Biochemist: What are the two sequences?

Structural biologist: The target is an N-acetylmuramoyl-L-alanine amidase from Syntrophomonadaceae, possibly a single domain of it: MNQELNCKIEWKGTANFSAGRRGRKPIAIVNHITAGLLPGALSWLQNPASRVSTHFLISRQGQIFQLVKEEDTAWANGIVNQPNWVLYDGSNPNFYTLSIEHEALAGDSLSEEQYQASLCLHRLLVSRFNIAVDEEHIIGHYRIDSINRSNCPGSRFPWKRLFSDLKGEKEETGEMPEKWKTELMKEAKKLGLITDQHKPDDPAPKWFVLAVALNLLKQKNK

The starting design is a 65-residue minibinder: MKEKTPTQKKFLEFQKSFNELFKSIYDELSSENGGMSEEEARAYYSVKDFLEFRMLGIENLLFYE

Co-folded model of the target and the binder:
Amino acid sequence: MNQELNCKIEWKGTANFSAGRRGRKPIAIVNHITAGLLPGALSWLQNPASRVSTHFLISRQGQIFQLVKEEDTAWANGIVNQPNWVLYDGSNPNFYTLSIEHEALAGDSLSEEQYQASLCLHRLLVSRFNIAVDEEHIIGHYRIDSINRSNCPGSRFPWKRLFSDLKGEKEETGEMPEKWKTELMKEAKKLGLITDQHKPDDPAPKWFVLAVALNLLKQKNK
Amino acid sequence: MKEKTPTQKKFLEFQKSFNELFKSIYDELSSENGGMSEEEARAYYSVKDFLEFRMLGIENLLFYE
């Protein structure tokens, strides 16, 4: 069978895994970021002393590395702390999840190549394991540990885009910010109040708001 | 309900202190000048998230077999 062109998986392997899944099957996908760059993040996941692993790691260039076989348990999720995940049953989530790490520093968005690779891999795994495409079966690490991994995979992980594409929705711009927010950003840019290509819902610390106001006052020259 | 070992308890206390420290840093940086600068935020999350990623191995060692 042909594999899709945008879903090439390279086996890398690691010793950090448990054989089998204690009779469990993967029922969900957990998304993570490495909070560090390659090659260091890959080397760490392959270092026997680390005792950490993942099934898949996606580089910023869109390479998909596989470290643990799908029938085996990766050591990916750590301890459970105040989970907010309806499918958590009190046992170790590693036994019934597939983990995907994304090479990223904290706060980064995925690169486009990385997103396309992640989308391809999600499609493959959803089909192979009959995983439902919804917010309880495709989750972030924070759903398992909301205390010590509250920022994994982070606020810029493209959840809306991912779910839209997985459901086969046509190319629309995904779930857009409200029109009034988009029009506000366009108008502000036209008036020279902002120059960056920020998303409307990006955080706006106090200094940013004041800087825009001061810039406006300077432009008005009064 | 399984009773935790002394070492497991010490690790959980460490995690609590770690989170309290980073919350304190976040609050101090965010309350000045309308929040963290981009440089401050990158430094803050780069350290915090990296350490949390590296702690997974200790969690696996102490809590799972």

Biochemist: Where do they meet?

Structural biologist: Mostly on target loops. The binder's second helix runs past the target's Trp44, Arg51, Val52, Ile79, Arg149 and Asn151, while its first helix reaches Asn148. All structures and outcomes here are computed, and none has been checked by experiment. Each variant is compared with the parent, meaning the best design so far.

Biochemist: What happens with tyrosine 45 to arginine plus tyrosine 64 to threonine?

Structural biologist: The predicted effect is negative. Both sit on the second helix. In the parent, Tyr45 rests against the target's Asn151, and Tyr64 covers Gly78, Ile79 and Asn92, hydrogen bonding to the Gly78 backbone. The variant cannot be placed reliably. Losing aromatic surface may matter, but either swap could be responsible.

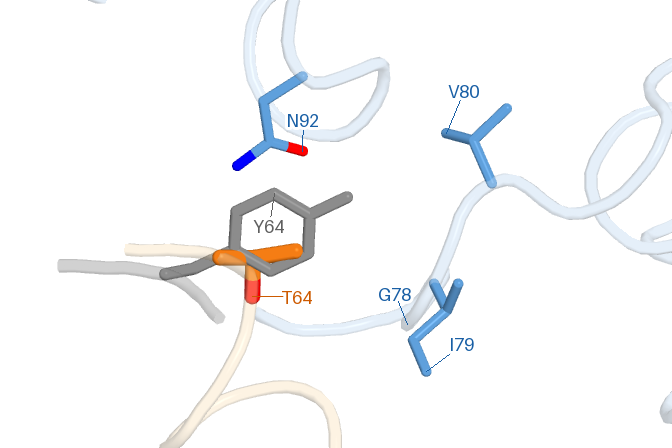
Tyrosine 64 to threonine near the target's Gly78, Ile79 and Asn92, with the old side chain gray, the new one orange and target residues blue. The close-ups each come from a single predicted structure, whose polar contacts are dashed; the text goes by what most predictions agree on, which may be fewer bonds.

Biochemist: And leucine 56 to glutamine, midway along that helix?

Structural biologist: The modelled interaction is essentially unchanged. Leucine lies against the target's Val52 and Arg149. Glutamine keeps Val52, reaches Gly78, and hydrogen bonds to Arg149 and the Ala76 backbone. Those bonds may only repay the cost of taking a polar group out of water.

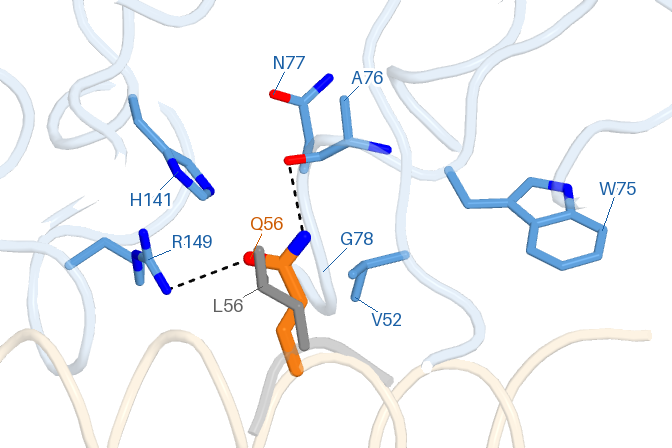
Leucine 56 to glutamine among the target's Val52, Ala76, Gly78 and Arg149.

Biochemist: What about tyrosine 45 to phenylalanine?

Structural biologist: The predicted effect is neutral. Without the hydroxyl, the ring only grazes the target's Ala106 and Asn151, so tyrosine's closer contact with Asn151 seems to contribute little.

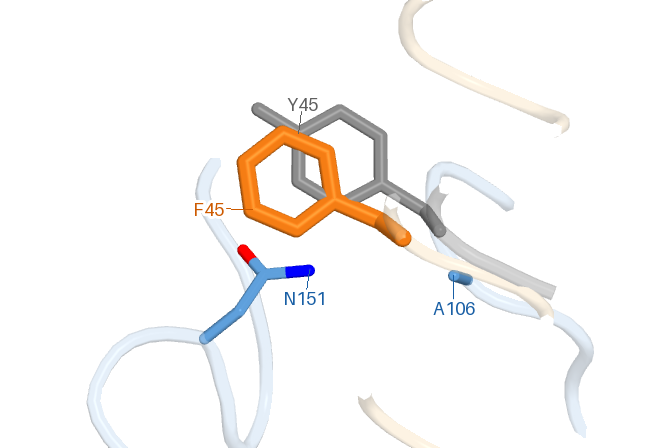
Tyrosine 45 to phenylalanine beside the target's Ala106 and Asn151.

Biochemist: On the first helix, asparagine 19 to isoleucine?

Structural biologist: The modelled interaction gets much weaker. The binder's Asn19 hydrogen bonds to the target's Asn148, which isoleucine's hydrocarbon side chain cannot do, and no dependable pose emerges. That suggests this polar pairing helps anchor the binder.

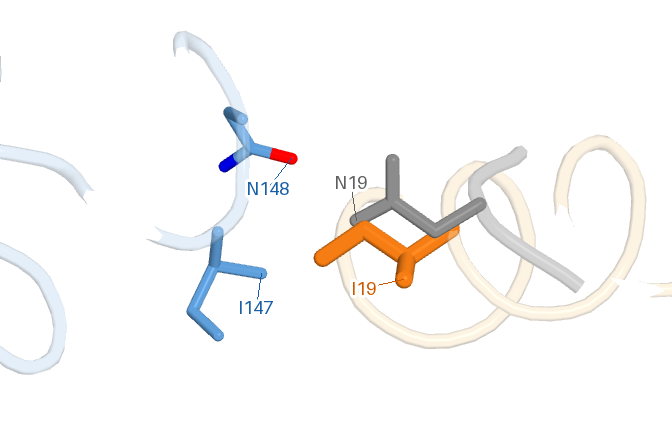
Asparagine 19 to isoleucine near the target's Ile147 and Asn148.

Biochemist: How about asparagine 33 to aspartate with leucine 56 to threonine?

Structural biologist: The prediction hardly moves. Position 33 is in a binder loop, with no lasting target contact either way. Thr56 still touches the target's Val52 and trades leucine's packing on Arg149 for a hydrogen bond, apparently an even exchange.

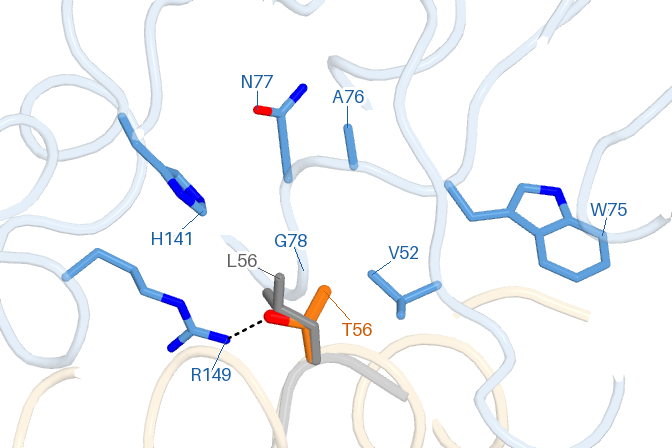
Leucine 56 to threonine near the target's Val52 and Arg149.

Biochemist: Glutamate 52 to tryptophan, together with glutamate 59 to isoleucine?

Structural biologist: Here the predicted effect is negative. On the parent's second helix, Glu52 lies against the target's Asn148 and bonds through its backbone to Arg149. Glu59 forms a salt bridge with Arg149, leans on Ile79 and hydrogen bonds to its backbone. The variant's placement is uncertain. Removing acids beside an arginine is a plausible cause, as is tryptophan's bulk, but the swaps cannot be separated.

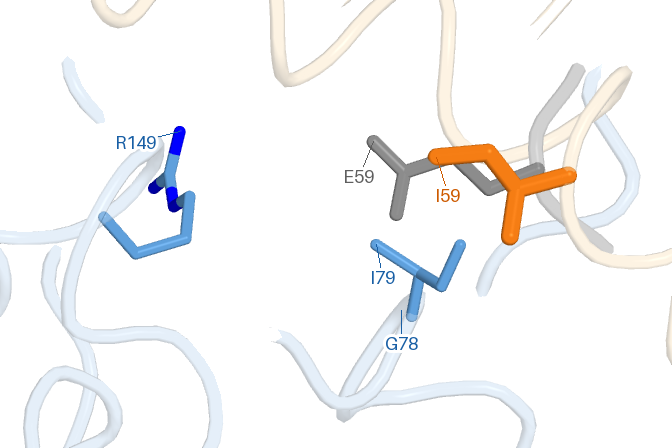
Glutamate 59 to isoleucine by the target's Gly78, Ile79 and Arg149.

Biochemist: What does leucine 61 to isoleucine do?

Structural biologist: It leaves the modelled interaction about where it was. Both isomers, late in the second helix, rest on the target's Arg51. The binder's Glu65 also picks up a salt bridge to that arginine, with no evident benefit. The starting design remains the parent.

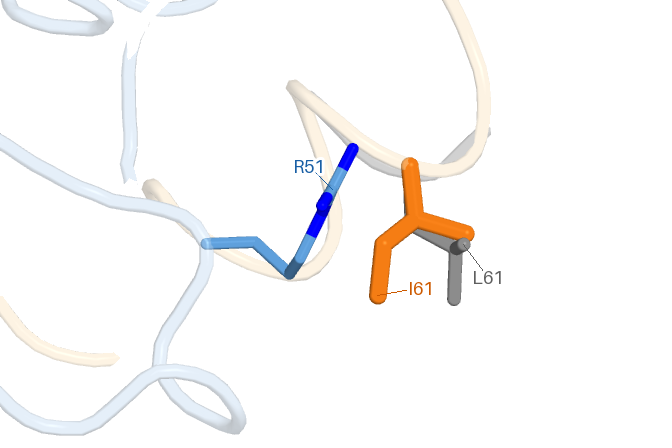
Leucine 61 to isoleucine against the target's Arg51.

Biochemist: And phenylalanine 53 to lysine?

Structural biologist: The modelled interaction gets stronger, and this becomes the parent. Phenylalanine, on the second helix, sits against the target's Trp44 and Leu45. Lysine instead runs along Thr34, hydrogen bonds to the Ile33 backbone and forms a salt bridge with Glu101. Its long, flexible chain delivers a positive charge to an acid on a target strand, which probably outweighs the lost hydrophobic contact. The binder's Gln15 also stops packing against Asn148.

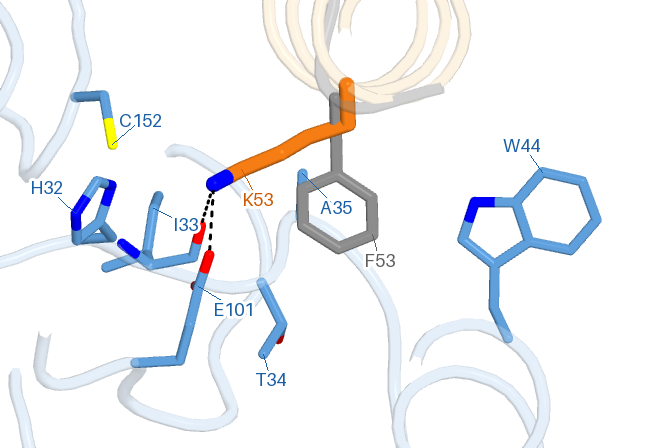
Phenylalanine 53 to lysine among the target's Ile33, Thr34, Trp44 and Glu101.

Biochemist: What about asparagine 60 to methionine with tyrosine 64 to valine?

Structural biologist: That pair has a negative predicted effect. Met60 reaches the target's Trp75 but gives up asparagine's hydrogen bond to the Arg51 backbone. Val64 retains Gly78 and loses Ile79 and Asn92. Both variants that shrink Tyr64 fare worse, hinting that its ring matters, though each carries another swap.

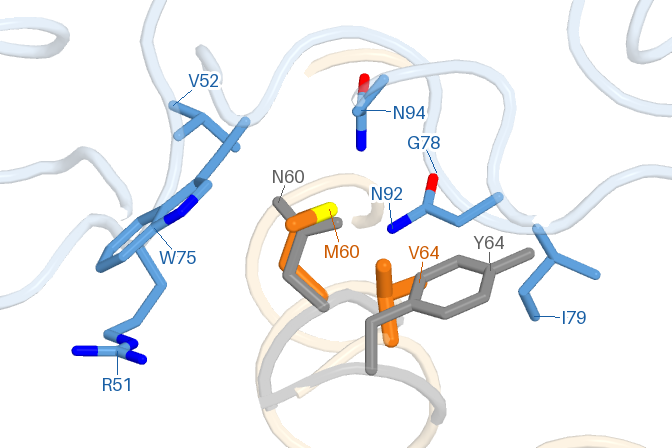
Tyrosine 64 to valine and asparagine 60 to methionine near the target's Arg51, Trp75, Gly78, Ile79 and Asn92.

Biochemist: At the binder's C-terminus, glutamate 65 to glutamine?

Structural biologist: No real change is predicted. Glutamate only brushes the target's Arg51, and glutamine has no consistent partner, so the charge appears dispensable.

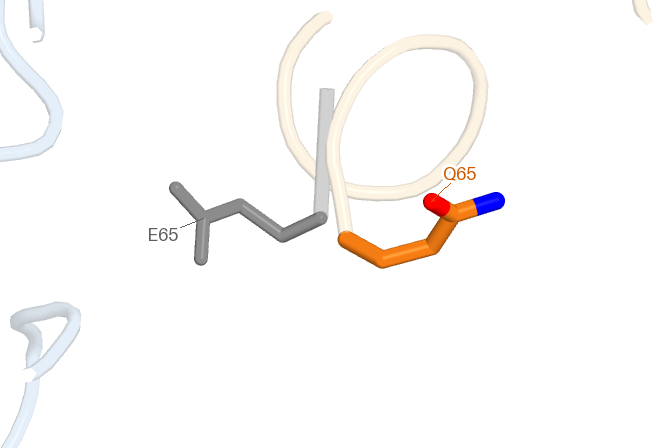
Glutamate 65 to glutamine, with the old binder overlaid on the new pose and no target residue near enough to draw.

Biochemist: Tyrosine 44 to phenylalanine?

Structural biologist: The modelled interaction holds steady. Neither ring at this second-helix position stays in touch with the target, so the hydroxyl has no interface role to lose.

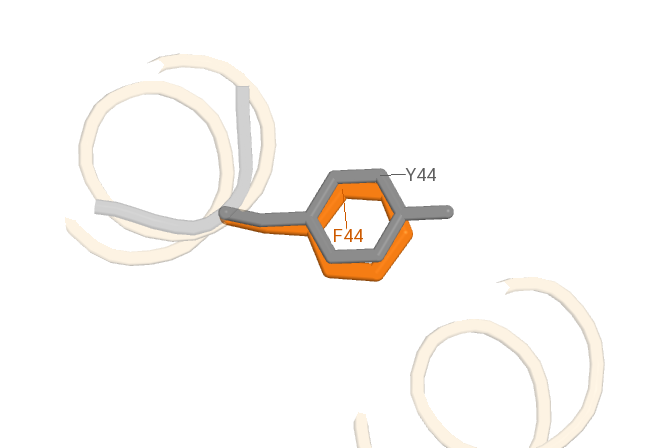
Tyrosine 44 to phenylalanine, with no target residue close enough to show.

Biochemist: How does glycine 57 to arginine fare?

Structural biologist: The predicted effect is strongly negative. Glycine, in the second helix, skims the target's Ser50, Arg51 and Val52. Arginine presses on Trp44 and Ser50 and hydrogen bonds to the Ala49 backbone, so the new contacts alone don't explain the drop. Perhaps glycine allows a close approach that a bulky side chain obstructs, or the charge sits badly near Arg51.

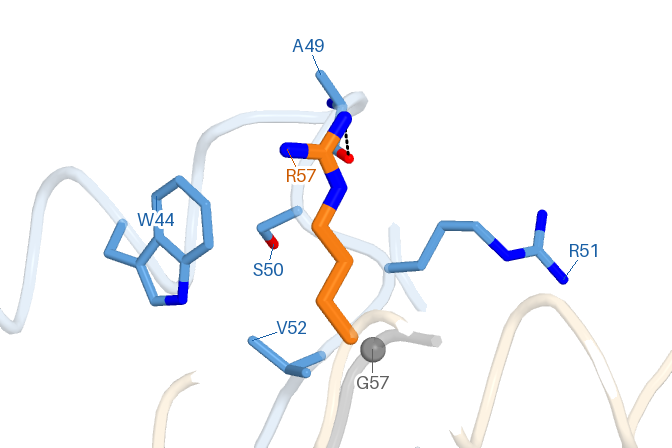
Glycine 57 to arginine beside the target's Trp44, Ala49, Ser50, Arg51 and Val52.

Biochemist: And methionine 55 to glutamine with leucine 56 to isoleucine?

Structural biologist: Together they have a positive predicted effect, and both pass into the new parent. Position 55 just grazes the target's Arg149 before and after. Leu56, which in the Lys53 design touches Val52 and Gly78, gives way to an isoleucine touching Val52 and Arg149. The binder's Tyr45 loosens from Asn151. Isoleucine may fit better, or glutamine may suit a partly exposed spot, but these small shifts don't settle which swap helps.

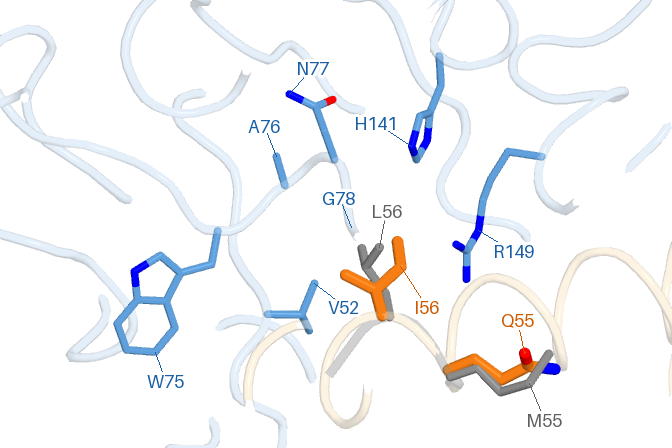
Leucine 56 to isoleucine and methionine 55 to glutamine near the target's Val52, Gly78 and Arg149.

Biochemist: What if that glutamine 55 goes to lysine?

Structural biologist: The modelled interaction weakens. Lysine makes only glancing contact with the target's Asn148 and Arg149, little different from glutamine. Repulsion from Arg149 is a reasonable guess, since the uncharged methionine and glutamine are both accommodated.

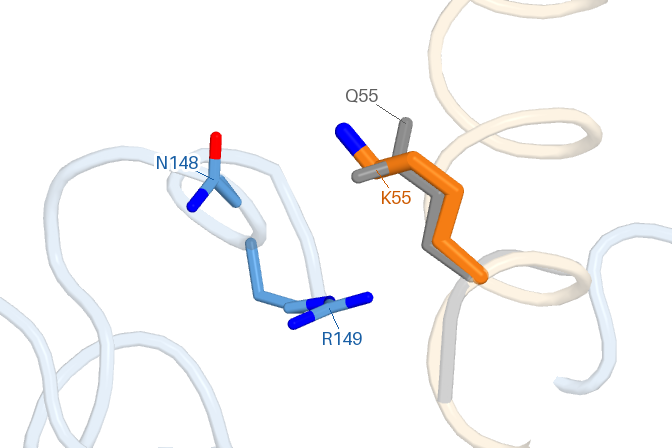
Glutamine 55 to lysine near the target's Asn148 and Arg149, with the old binder overlaid on the new pose.

Biochemist: Glutamate 59 to arginine?

Structural biologist: The predicted effect is negative, and large. Glutamate pairs with the target's Arg149 and hydrogen bonds to the Ile79 backbone, while also lying near the like-charged Asp145. With arginine, the binder has no trustworthy pose. Any attraction to Asp145 seems too little to make up for losing those bonds and facing Arg149 with another positive charge. The earlier variant with isoleucine here also fits a need for the acid.

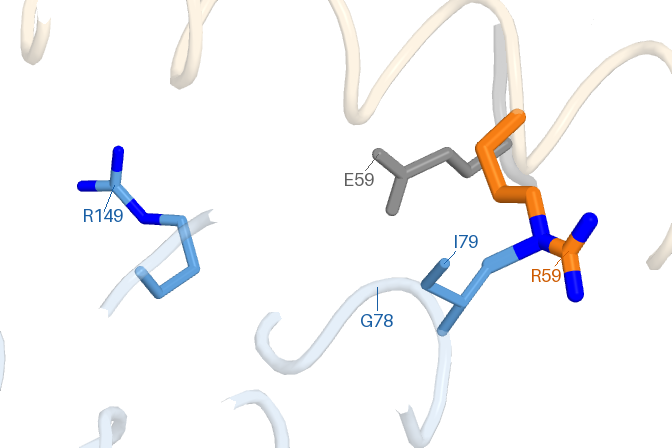
Glutamate 59 to arginine by the target's Gly78, Ile79 and Arg149.

Biochemist: What about tyrosine 45 to glutamine plus phenylalanine 50 to arginine?

Structural biologist: The net predicted effect is neutral. Gln45 settles against the target's Ala106 and Asn151, which tyrosine only skims in this parent. At position 50, also on the second helix, phenylalanine brushes Ala35, and arginine brushes Ala35, Gly36 and Leu105. Both positions look peripheral, and neither swap is kept.

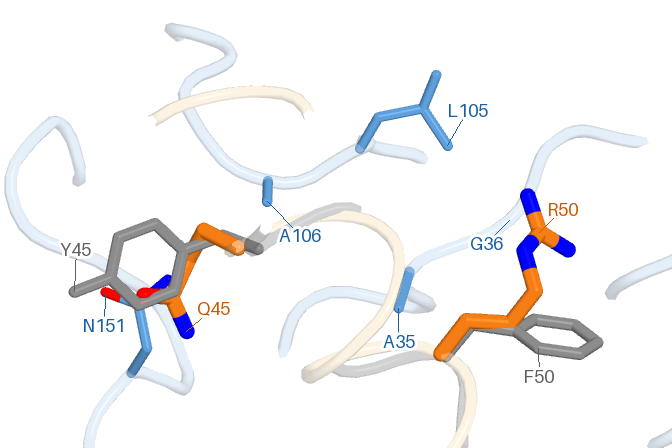
Tyrosine 45 to glutamine and phenylalanine 50 to arginine near the target's Ala35, Leu105, Ala106 and Asn151.

Biochemist: And glutamate 65 to tyrosine?

Structural biologist: The modelled interaction strengthens, so the swap is kept. Glutamate has no stable contact in the parent. Tyrosine lies against the target's Trp75, hydrogen bonds to Asn92 and Asn94, and bonds through its backbone to Arg51, although the binder's Tyr64 loses its hydrogen bond to Gly78. Since glutamine made no difference here, the gain probably comes from the ring and hydroxyl rather than from removing the charge.

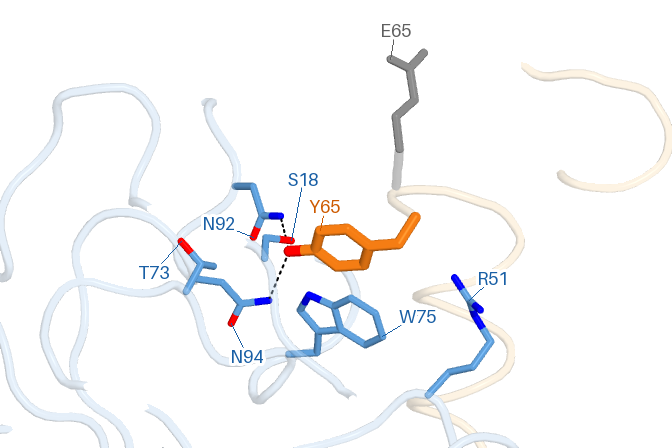
Glutamate 65 to tyrosine among the target's Arg51, Trp75, Asn92 and Asn94.

Biochemist: Which design comes out best overall?

Structural biologist: That one, which carries phenylalanine 53 to lysine, methionine 55 to glutamine, leucine 56 to isoleucine and glutamate 65 to tyrosine. Its modelled interaction is far stronger than the starting design's, and the interface is predicted with confidence.

Its sequence is: MKEKTPTQKKFLEFQKSFNELFKSIYDELSSENGGMSEEEARAYYSVKDFLEKRQIGIENLLFYY

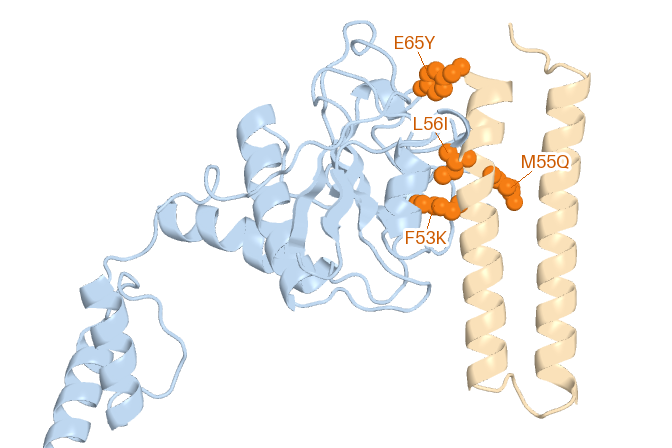
The final complex, with the target pale blue, the binder pale orange and the side chains that differ from the start as orange spheres.

Biochemist: So what does this target want from a binder?

Structural biologist: The predictions favor side chains matched to its polar loops and charges. On the binder, that means lysine at 53 to reach the target's Glu101, glutamate at 59 to pair with Arg149, and asparagine at 19 to hydrogen bond with Asn148. Tyrosine at 65 supplies a ring for Trp75 and a polar tip for Asn92 and Asn94. Isoleucine at 56 against Val52 is favored alongside glutamine at 55, though the position also tolerates polar residues.

The binder's Glu52, Asn60 and Tyr64 look worth keeping, but they only change in paired swaps. Gln15 and Asp49 hydrogen bond to the target's Asn148 and Asn151 and are never varied. Binder positions 33, 44, 45, 50 and 61 seem more forgiving. The predictions argue against a positive charge at 55 or 59 near the target's Arg149, a hydrophobic replacement for the binder's Asn19, and a bulky residue such as arginine in place of its Gly57.